Q: How can a binder hold a helix where greasy side chains sit among charged ones? That is the problem at this site on RuvC, the bacterial crossover junction endodeoxyribonuclease. The binder is a nanobody, numbered sequentially along its chain.

Target: MTPLRIMGIDPGSLFCGYGIVEQDGMRNISHVVSGVITLPKREPLYMRLRRLYEDVRSILRLYEPRQAVVEKVFFAKGVKAALHLGHARGVVLLAAAEEGVVLHEYSPNEIKKAVVGYGRAEKAQVQKMVQTILSLDETPPPDGADALALAICHINAMSFRSCLVDPRGSS

Starting nanobody: QVQLQESGGGLVQAGGSLRLSCVASGRLSDDDAMVWFRQAPGKERKFVAAIPHGLELYAESVKGRFTISRDNAKNTVHLQMNSLKPEDTAVYYCHSKNLLTREQYWGKGTQVTVSS

This is the structural model for those sequences.
């Protein structure tokens, strides 16, 4: 059976986290690659968005994940912050659509529950649990860990829909 | 149709450096993602570094120690390996994947051995 490859993406106009994992038929999850796309701060936004698009597209073409995962948009504490997130997120969504990659979204609480077990987990707890779940030698940097957490969240959600036992809320 | 030839492997002491090269039989373009993999004895082949469209990607275990680069004029990709550890001992494979056509090619590998 071909391993299922899933890419988590944490968009931003200066930094975009990415993380790819594989799940085999025995529910083992392994790390493929993760990191942060760093965009040139001195360039204007529209040029940074072009570079973001090109970089995400290159990663999608190189690794060919079947599915991608982003954080669900919710109301931010400011119109400016919401617009900046939306610009980067729109670029990522476009790249996924053009490459035929199926996109999934999860709320911050869903992601934290899936990875740590409860929705109010701190970032450091998420990083450590990502390291444990993927059996990484070192704790991944925050942006990469957040992107990996998205992918893990989606794997858990898929397992729940196909399973007789709730993996997150009960036993 | 494309042939990849690695070179630059060998025996080196821990803390040392090696520079691997991979020469392609055809002209490399920006659409050719060049990748290094390595395989330790009895283990699965593992990703080391890639350079699609000039974006540099690294496995976490080699970040800060290894640098991938390419020279399209010479049809060559390099892997500069510094601060080598015994854990880096493996056969290193050059791999190309065209990001438009998805054609893939593999080199035959070059042995890197890092002694304590």
């Amino acid at each position: 059976m071909t391993p299922l490859r899933i890419m988590g993406i944490d968009p931003g106009s200066l930094f975009c986290g990415y993380g790819i994992v594989e799940q085999d038929g025995m529910r083992n999850i392994s790390h493929v690659v993760s990191g942060v796309i760093t965009l040139p701060k001195r360039e204007p936004l529209y040029m940074r968005l072009r570079r973001l698009y090109e970089d995400v597209r290159s990663i999608l073409r190189l690794y060919e994940p079947r599915q991608a995962v982003v954080e669900k948009v919710f109301f931010a504490k400011g119109v400016k912050a919401a617009l900046h997130l939306g610009h980067a997120r729109g670029v990522v969504l476009l790249a996924a659509a053009e490459e035929g990659v199926v996109l999934h979204e999860y709320s911050p609480n869903e992601i934290k529950k899936a990875v740590v077990g409860y929705g109010r987990a701190e970032k450091a707890q998420v990083q450590k649990m990502v390291q444990t779940i993927l059996s990484l030698d070192e704790t991944p940097p925050p942006d990469g860990a957040d992107a990996l957490a998205l992918a893990i969240c989606h794997i858990n959600a898929m397992s729940f829909r196909s399973c007789l036992v709730d993996p997150r809320g009960s036993s | 149709q494309v042939q990849l030839q690695e070179s630059g492997g060998g025996l080196v002491q821990a803390g040392g450096s090696l520079r691997l090269s991979c020469v392609a039989s055809g002209r490399l373009s920006d659409d050719d993602a060049m990748v290094w993999f390595r395989q330790a004895p009895g283990k699965e082949r593992k990703f080391v570094a890639a350079i699609p469209h000039g974006l540099e990607l690294y496995a976490e275990s080699v970040k800060g120690r290894f640098t991938i680069s390419r020279d399209n004029a010479k049809n060559t990709v390099h892997l500069q390996m510094n601060s080598l550890k015994p854990e880096d001992t493996a056969v290193y494979y050059c791999h190309s994947k065209n990001l438009l056509t998805r054609e893939q090619y593999w080199g035959k590998g070059t042995q890197v051995t890092v002694s304590s």

A: It must cover nonpolar surface while giving nearby charges suitable partners. The target's helix presents Ile59, Leu62 and Tyr63 among Asp55, Ser58 and Arg61, with Glu64 just beyond. All structures and binding outcomes here are computed, not measured.

Q: The binder's Tyr58, in CDR2, grazes the target's Val33 and Ser34. What is the verdict on Y58L?

A: Strongly unfavorable: much weaker predicted binding, with no reliable pose. Such faint contacts don't explain the loss; the ring may support the nanobody's own structure.

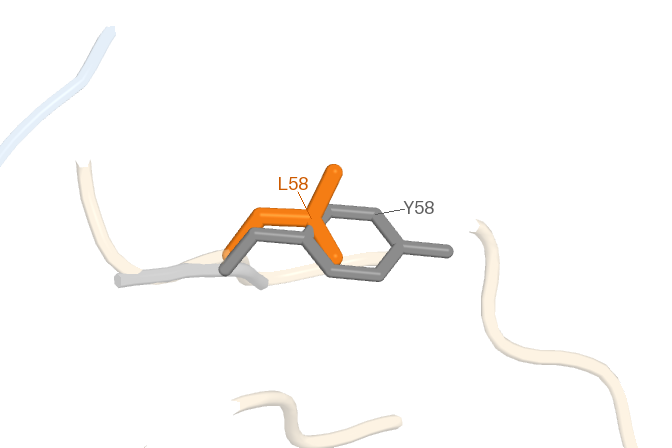
Y58L, with the old side chain gray and the new one orange; target residues, blue in these close-ups, are too distant to appear. The close-ups each come from a single predicted structure, whose polar contacts are dashed; the discussion ignores those that don't recur across predictions.

Q: Could H53Y boost binding? The binder's His53, in CDR2, only brushes the target's Ser58.

A: Yes, it is predicted to. Tyr53 rests against Ser58 and hydrogen-bonds to the target's Arg61, although the binder's Lys97 loses its bond to that residue's backbone. The longer, hydroxyl-tipped ring probably bridges a gap that histidine cannot. This variant becomes the current lead.

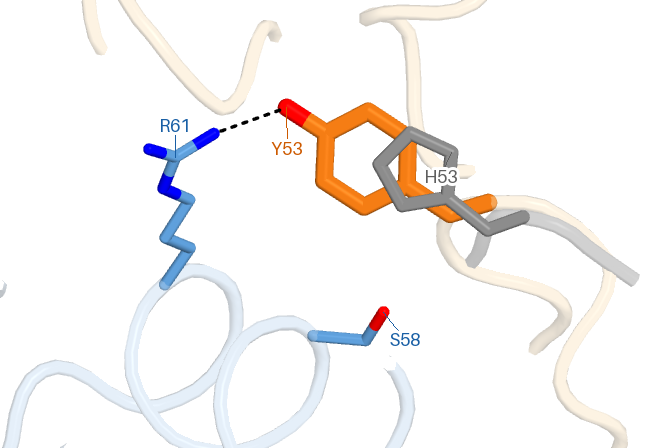
H53Y beside the target's Ser58 and Arg61.

Q: The binder's Met34, in CDR1, has no steady contact, while Arg102, in CDR3, lies against the target's Glu64 in a salt bridge. How does M34L with R102M fare?

A: Far worse in the prediction, with no dependable placement. Methionine cannot form that salt bridge, a plausible cause, but M34L may contribute.

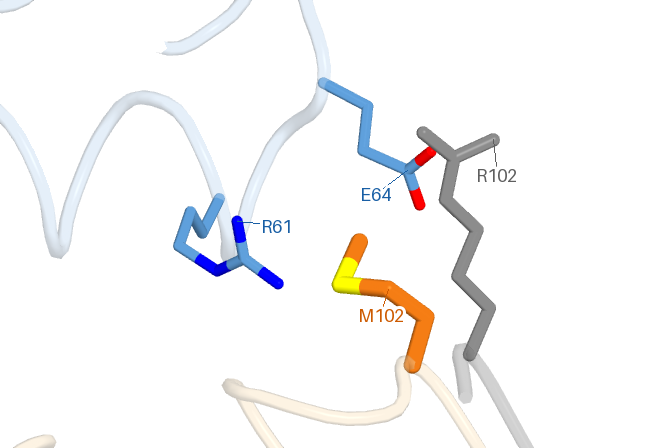
R102M near the target's Arg61 and Glu64.

Q: Would L55F with L99T strengthen the grip? The binder's Leu55, in CDR2, contacts the target's Asp55 and Ile59; Leu99, in CDR3, contacts the target's Arg61 and Leu62.

A: No, the modelled grip weakens sharply and the pose becomes uncertain. Phenylalanine may crowd the helix, or threonine may cover too little of it.

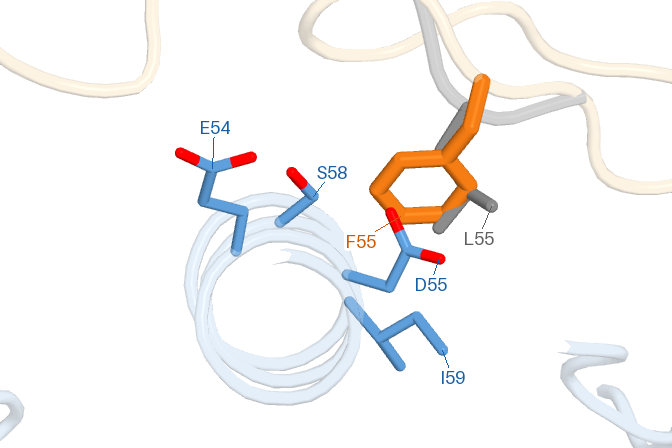
L55F, laid onto the earlier pose, with the target's Glu54, Asp55, Ser58 and Ile59.

Q: The binder's Ala33, in CDR1, lightly touches the target's Leu62. What about A33I?

A: Much weaker binding is predicted, without a trustworthy pose. There may be no room for a branched side chain so near Leu62.

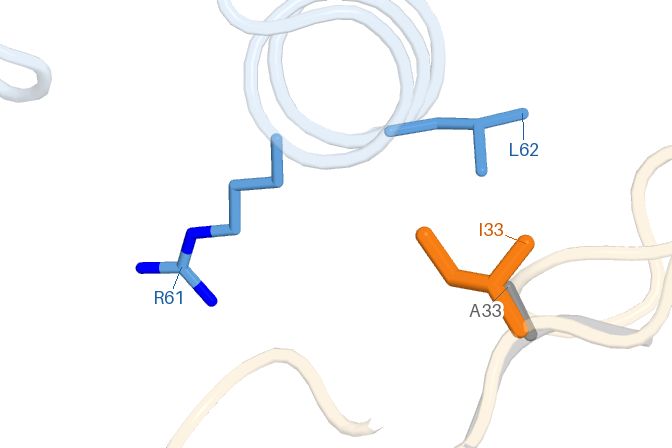
A33I, laid onto the earlier pose, near the target's Arg61 and Leu62.

Q: Could G54E with R102K boost binding? The binder's Gly54, in CDR2, has no steady contact, and Arg102 pairs with the target's Glu64.

A: Yes, predicted binding improves. Lys102 keeps the packing and salt bridge with Glu64 and adds a hydrogen bond to the target's Arg61 backbone. The binder's Leu55 also gains contact with the target's Ser58, while the new glutamate finds no steady partner. Lysine's compact tip may fit better, but neither change can be credited alone. Both join Tyr53 in the current lead.

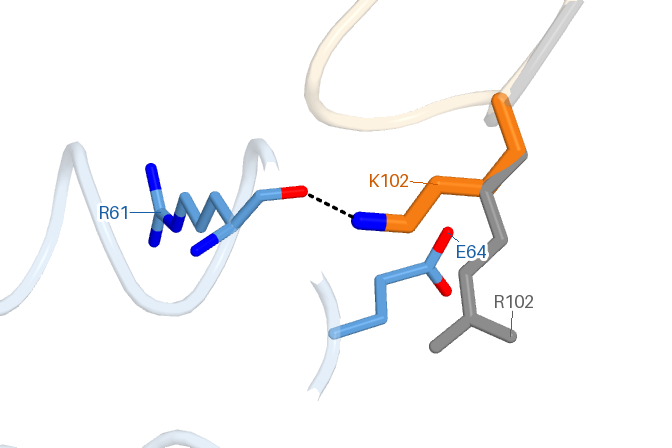
R102K with the target's Arg61 and Glu64.

Q: With the binder's Lys102 now engaging the target's Glu64 and Arg61 backbone, how does K102N compare?

A: It is predicted to fare far worse. Asn102 only skims Glu64, and the salt bridge and backbone bond disappear. This position apparently needs reach and positive charge.

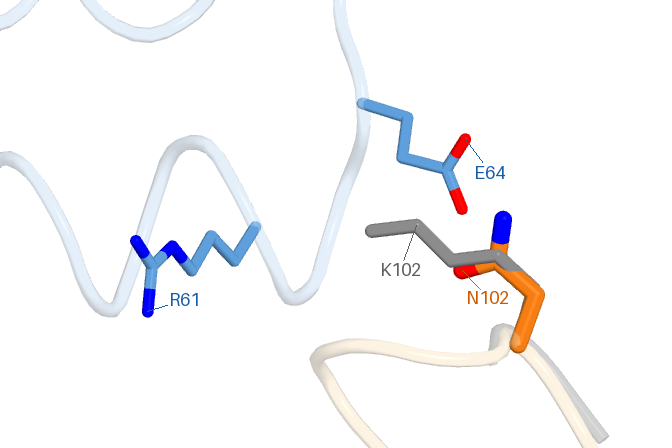
K102N near the target's Arg61 and Glu64.

Q: The binder's Leu55 covers the target's Asp55, Ser58 and Ile59. Would L55V tighten the hold?

A: No, the computed hold is much weaker. Valine keeps Asp55 and Ser58 but misses Ile59. The binder's Leu57 also loses the target's Tyr63, and the binder's Glu60 no longer sits near the target's like-charged Glu138. Valine seems too short for the hydrophobic patch.

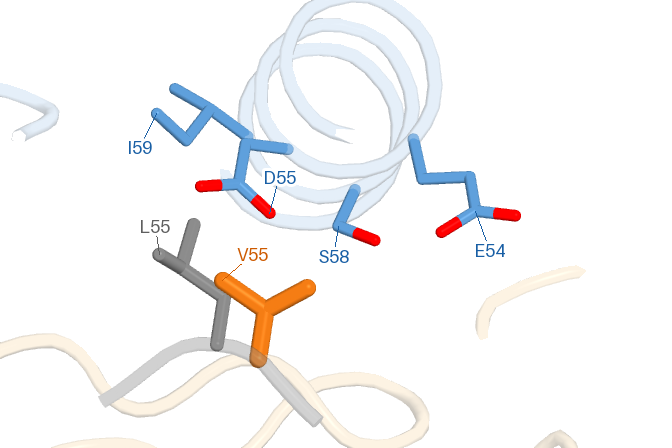
L55V with the target's Glu54, Asp55, Ser58 and Ile59.

Q: The binder's Lys97, in CDR3, forms a salt bridge with the target's Glu64 and hydrogen-bonds to the Leu62 backbone. What is the verdict on K97H?

A: Very unfavorable: predicted binding falls steeply, and no convincing pose emerges. Histidine is shorter and mostly neutral, so it probably cannot replace lysine's charged tip.

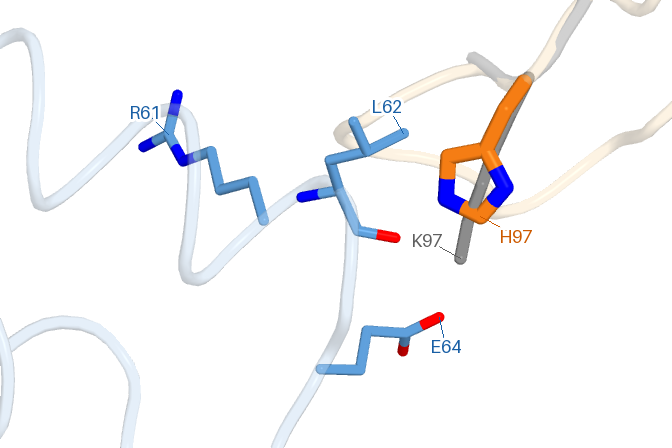
K97H, laid onto the earlier pose, with the target's Arg61, Leu62 and Glu64.

Q: Could K97R with L99M help? The binder's Lys97 holds the target's Glu64 and Leu62 backbone, and Leu99 leans on the target's Arg61 and Leu62.

A: No, the pair is predicted to reduce binding greatly. Arg97 keeps the salt bridge and Met99 keeps leucine's partners, but the backbone bonds from binder positions 97 and 102 vanish. Charge alone may be insufficient, though methionine's share of the loss is unclear.

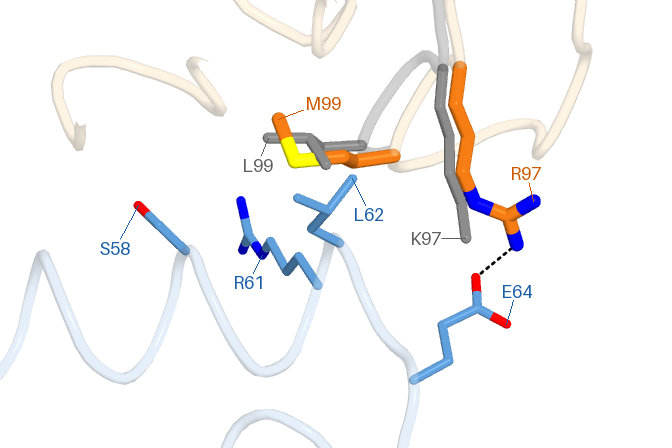
K97R and L99M with the target's Ser58, Arg61, Leu62 and Glu64.

Q: The binder's Tyr53 meets the target's Ser58 and Arg61, while Lys97 bonds to Glu64 and the Leu62 backbone. How does Y53D with K97G fare?

A: Far worse, by prediction, with no settled pose. Aspartate might attract Arg61 but lacks the ring's surface, and glycine offers Glu64 nothing. Either could be responsible.

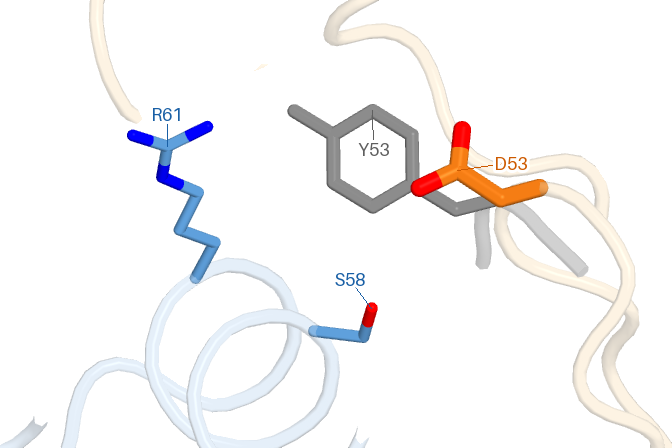
Y53D, laid onto the earlier pose, near the target's Ser58 and Arg61.

Q: Would Y53S with K102E strengthen the grip? The binder's Tyr53 and Lys102 each hydrogen-bond to the target's Arg61, and Lys102 also pairs with Glu64.

A: No, the expected grip is far weaker and the placement unreliable. Serine keeps a hydroxyl without tyrosine's reach, while glutamate would face the like charge of Glu64. Both may hurt.

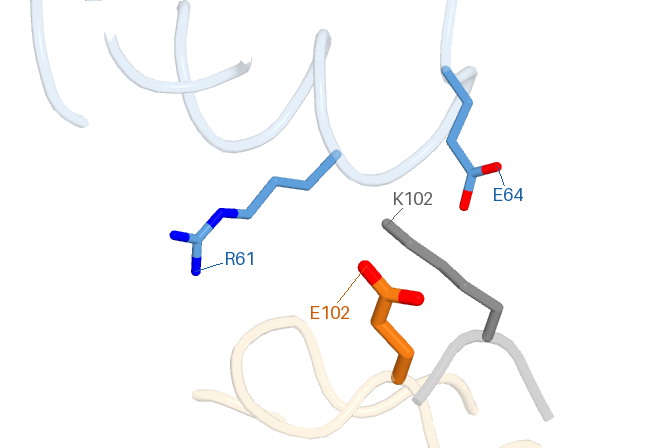
K102E near the target's Arg61 and Glu64.

Q: In the binder's CDR2, Pro52 sits against the target's Ser58 and Leu62, and Tyr58 brushes the target's Ser34. What is the verdict on P52N with Y58I?

A: Much weaker predicted binding, with no credible pose. Asparagine gives up proline's rigidity and nonpolar surface, while isoleucine, like leucine earlier, removes the aromatic ring. Their effects cannot be separated.

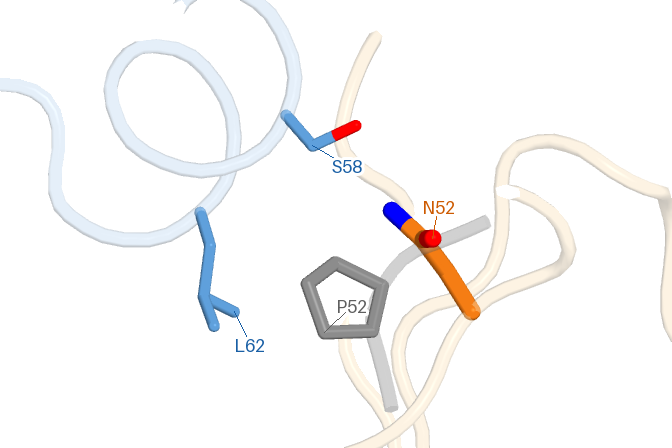
P52N, laid onto the earlier pose, beside the target's Ser58 and Leu62.

Q: Could Y58F with K97R boost binding? The binder's Tyr58 grazes the target's Ser34, and Lys97 engages Glu64 and the Leu62 backbone.

A: No, binding is predicted to weaken. Phe58 still grazes Ser34, and Arg97 again keeps the salt bridge without the backbone bond. The binder's Leu100 gains contact with the target's Arg61, and the binder's Glu60 leaves the target's Glu138. The surviving pose hints that a ring matters at binder position 58; the missing bond may explain the decline, but neither change is isolated.

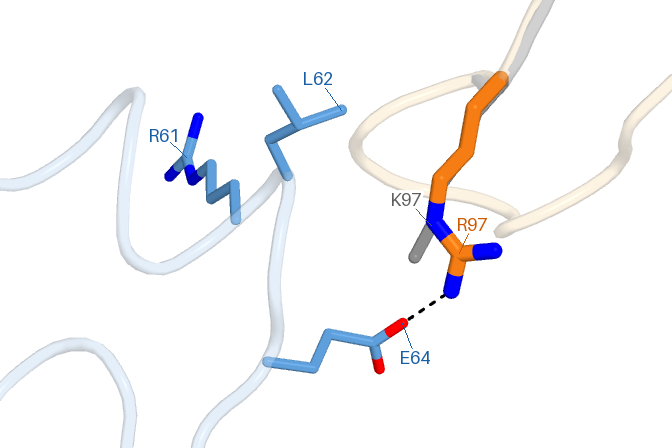
K97R with the target's Arg61, Leu62 and Glu64.

Q: The binder's Leu57, in CDR2, nestles against the target's Ile59 and Tyr63. How does L57F compare?

A: It fares far worse in the model, and the pose is left in doubt. A rigid ring is probably too bulky for this hydrophobic spot.

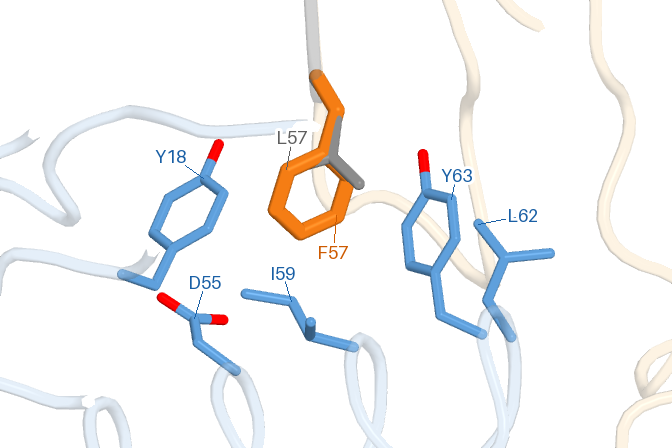
L57F, laid onto the earlier pose, among the target's Tyr18, Asp55, Ile59, Leu62 and Tyr63.

Q: The binder's Asp30, in CDR1, has no steady target contact. Would D30S strengthen the grip?

A: No, predicted binding stays roughly where it was. Serine finds no steady partner either, which probably explains the indifference. The current lead keeps Asp30.

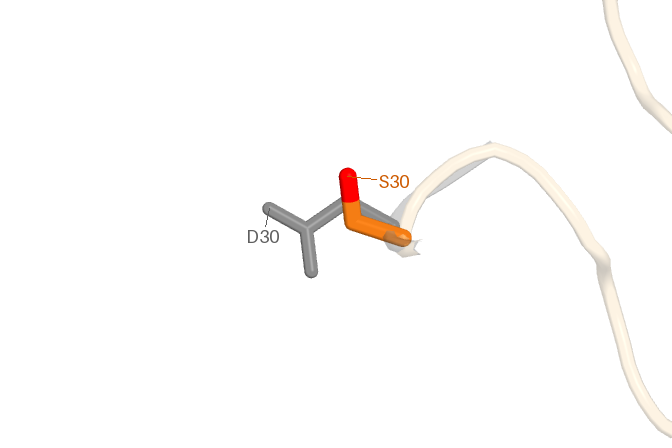
D30S, with no target residue close enough to be drawn.

Q: Which design comes out best overall?

A: The one carrying H53Y, G54E and R102K. It has a confidently modelled interface and is predicted to bind far better than the starting nanobody.

Final nanobody: QVQLQESGGGLVQAGGSLRLSCVASGRLSDDDAMVWFRQAPGKERKFVAAIPYELELYAESVKGRFTISRDNAKNTVHLQMNSLKPEDTAVYYCHSKNLLTKEQYWGKGTQVTVSS

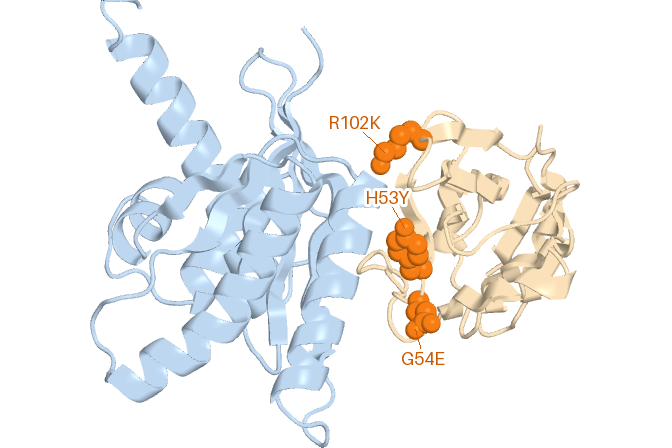
The final complex, with the target pale blue, the binder pale orange and the changed side chains as orange spheres.

Q: What does this target want from a binder?

A: The predictions favor closely fitted nonpolar side chains along the helix: binder Pro52 and Leu99 against the target's Leu62, and binder Leu55 and Leu57 against the target's Ile59. Tyrosine at binder position 53 adds packing and a hydrogen bond to the target's Arg61. At the helix end, they favor lysines at binder positions 97 and 102, which pair with the target's Glu64 while bonding to its neighboring backbone. The binder's framework Phe47 contacts the target's Val33 in both the starting and final models, though no variant probes it.

They disfavor extra bulk at binder positions 33 and 57, a shorter side chain at 55, and loss of positive charge at 97 or 102. Even light contact is no guarantee that a residue is dispensable: every variant replacing the binder's Tyr58 is predicted to bind more weakly.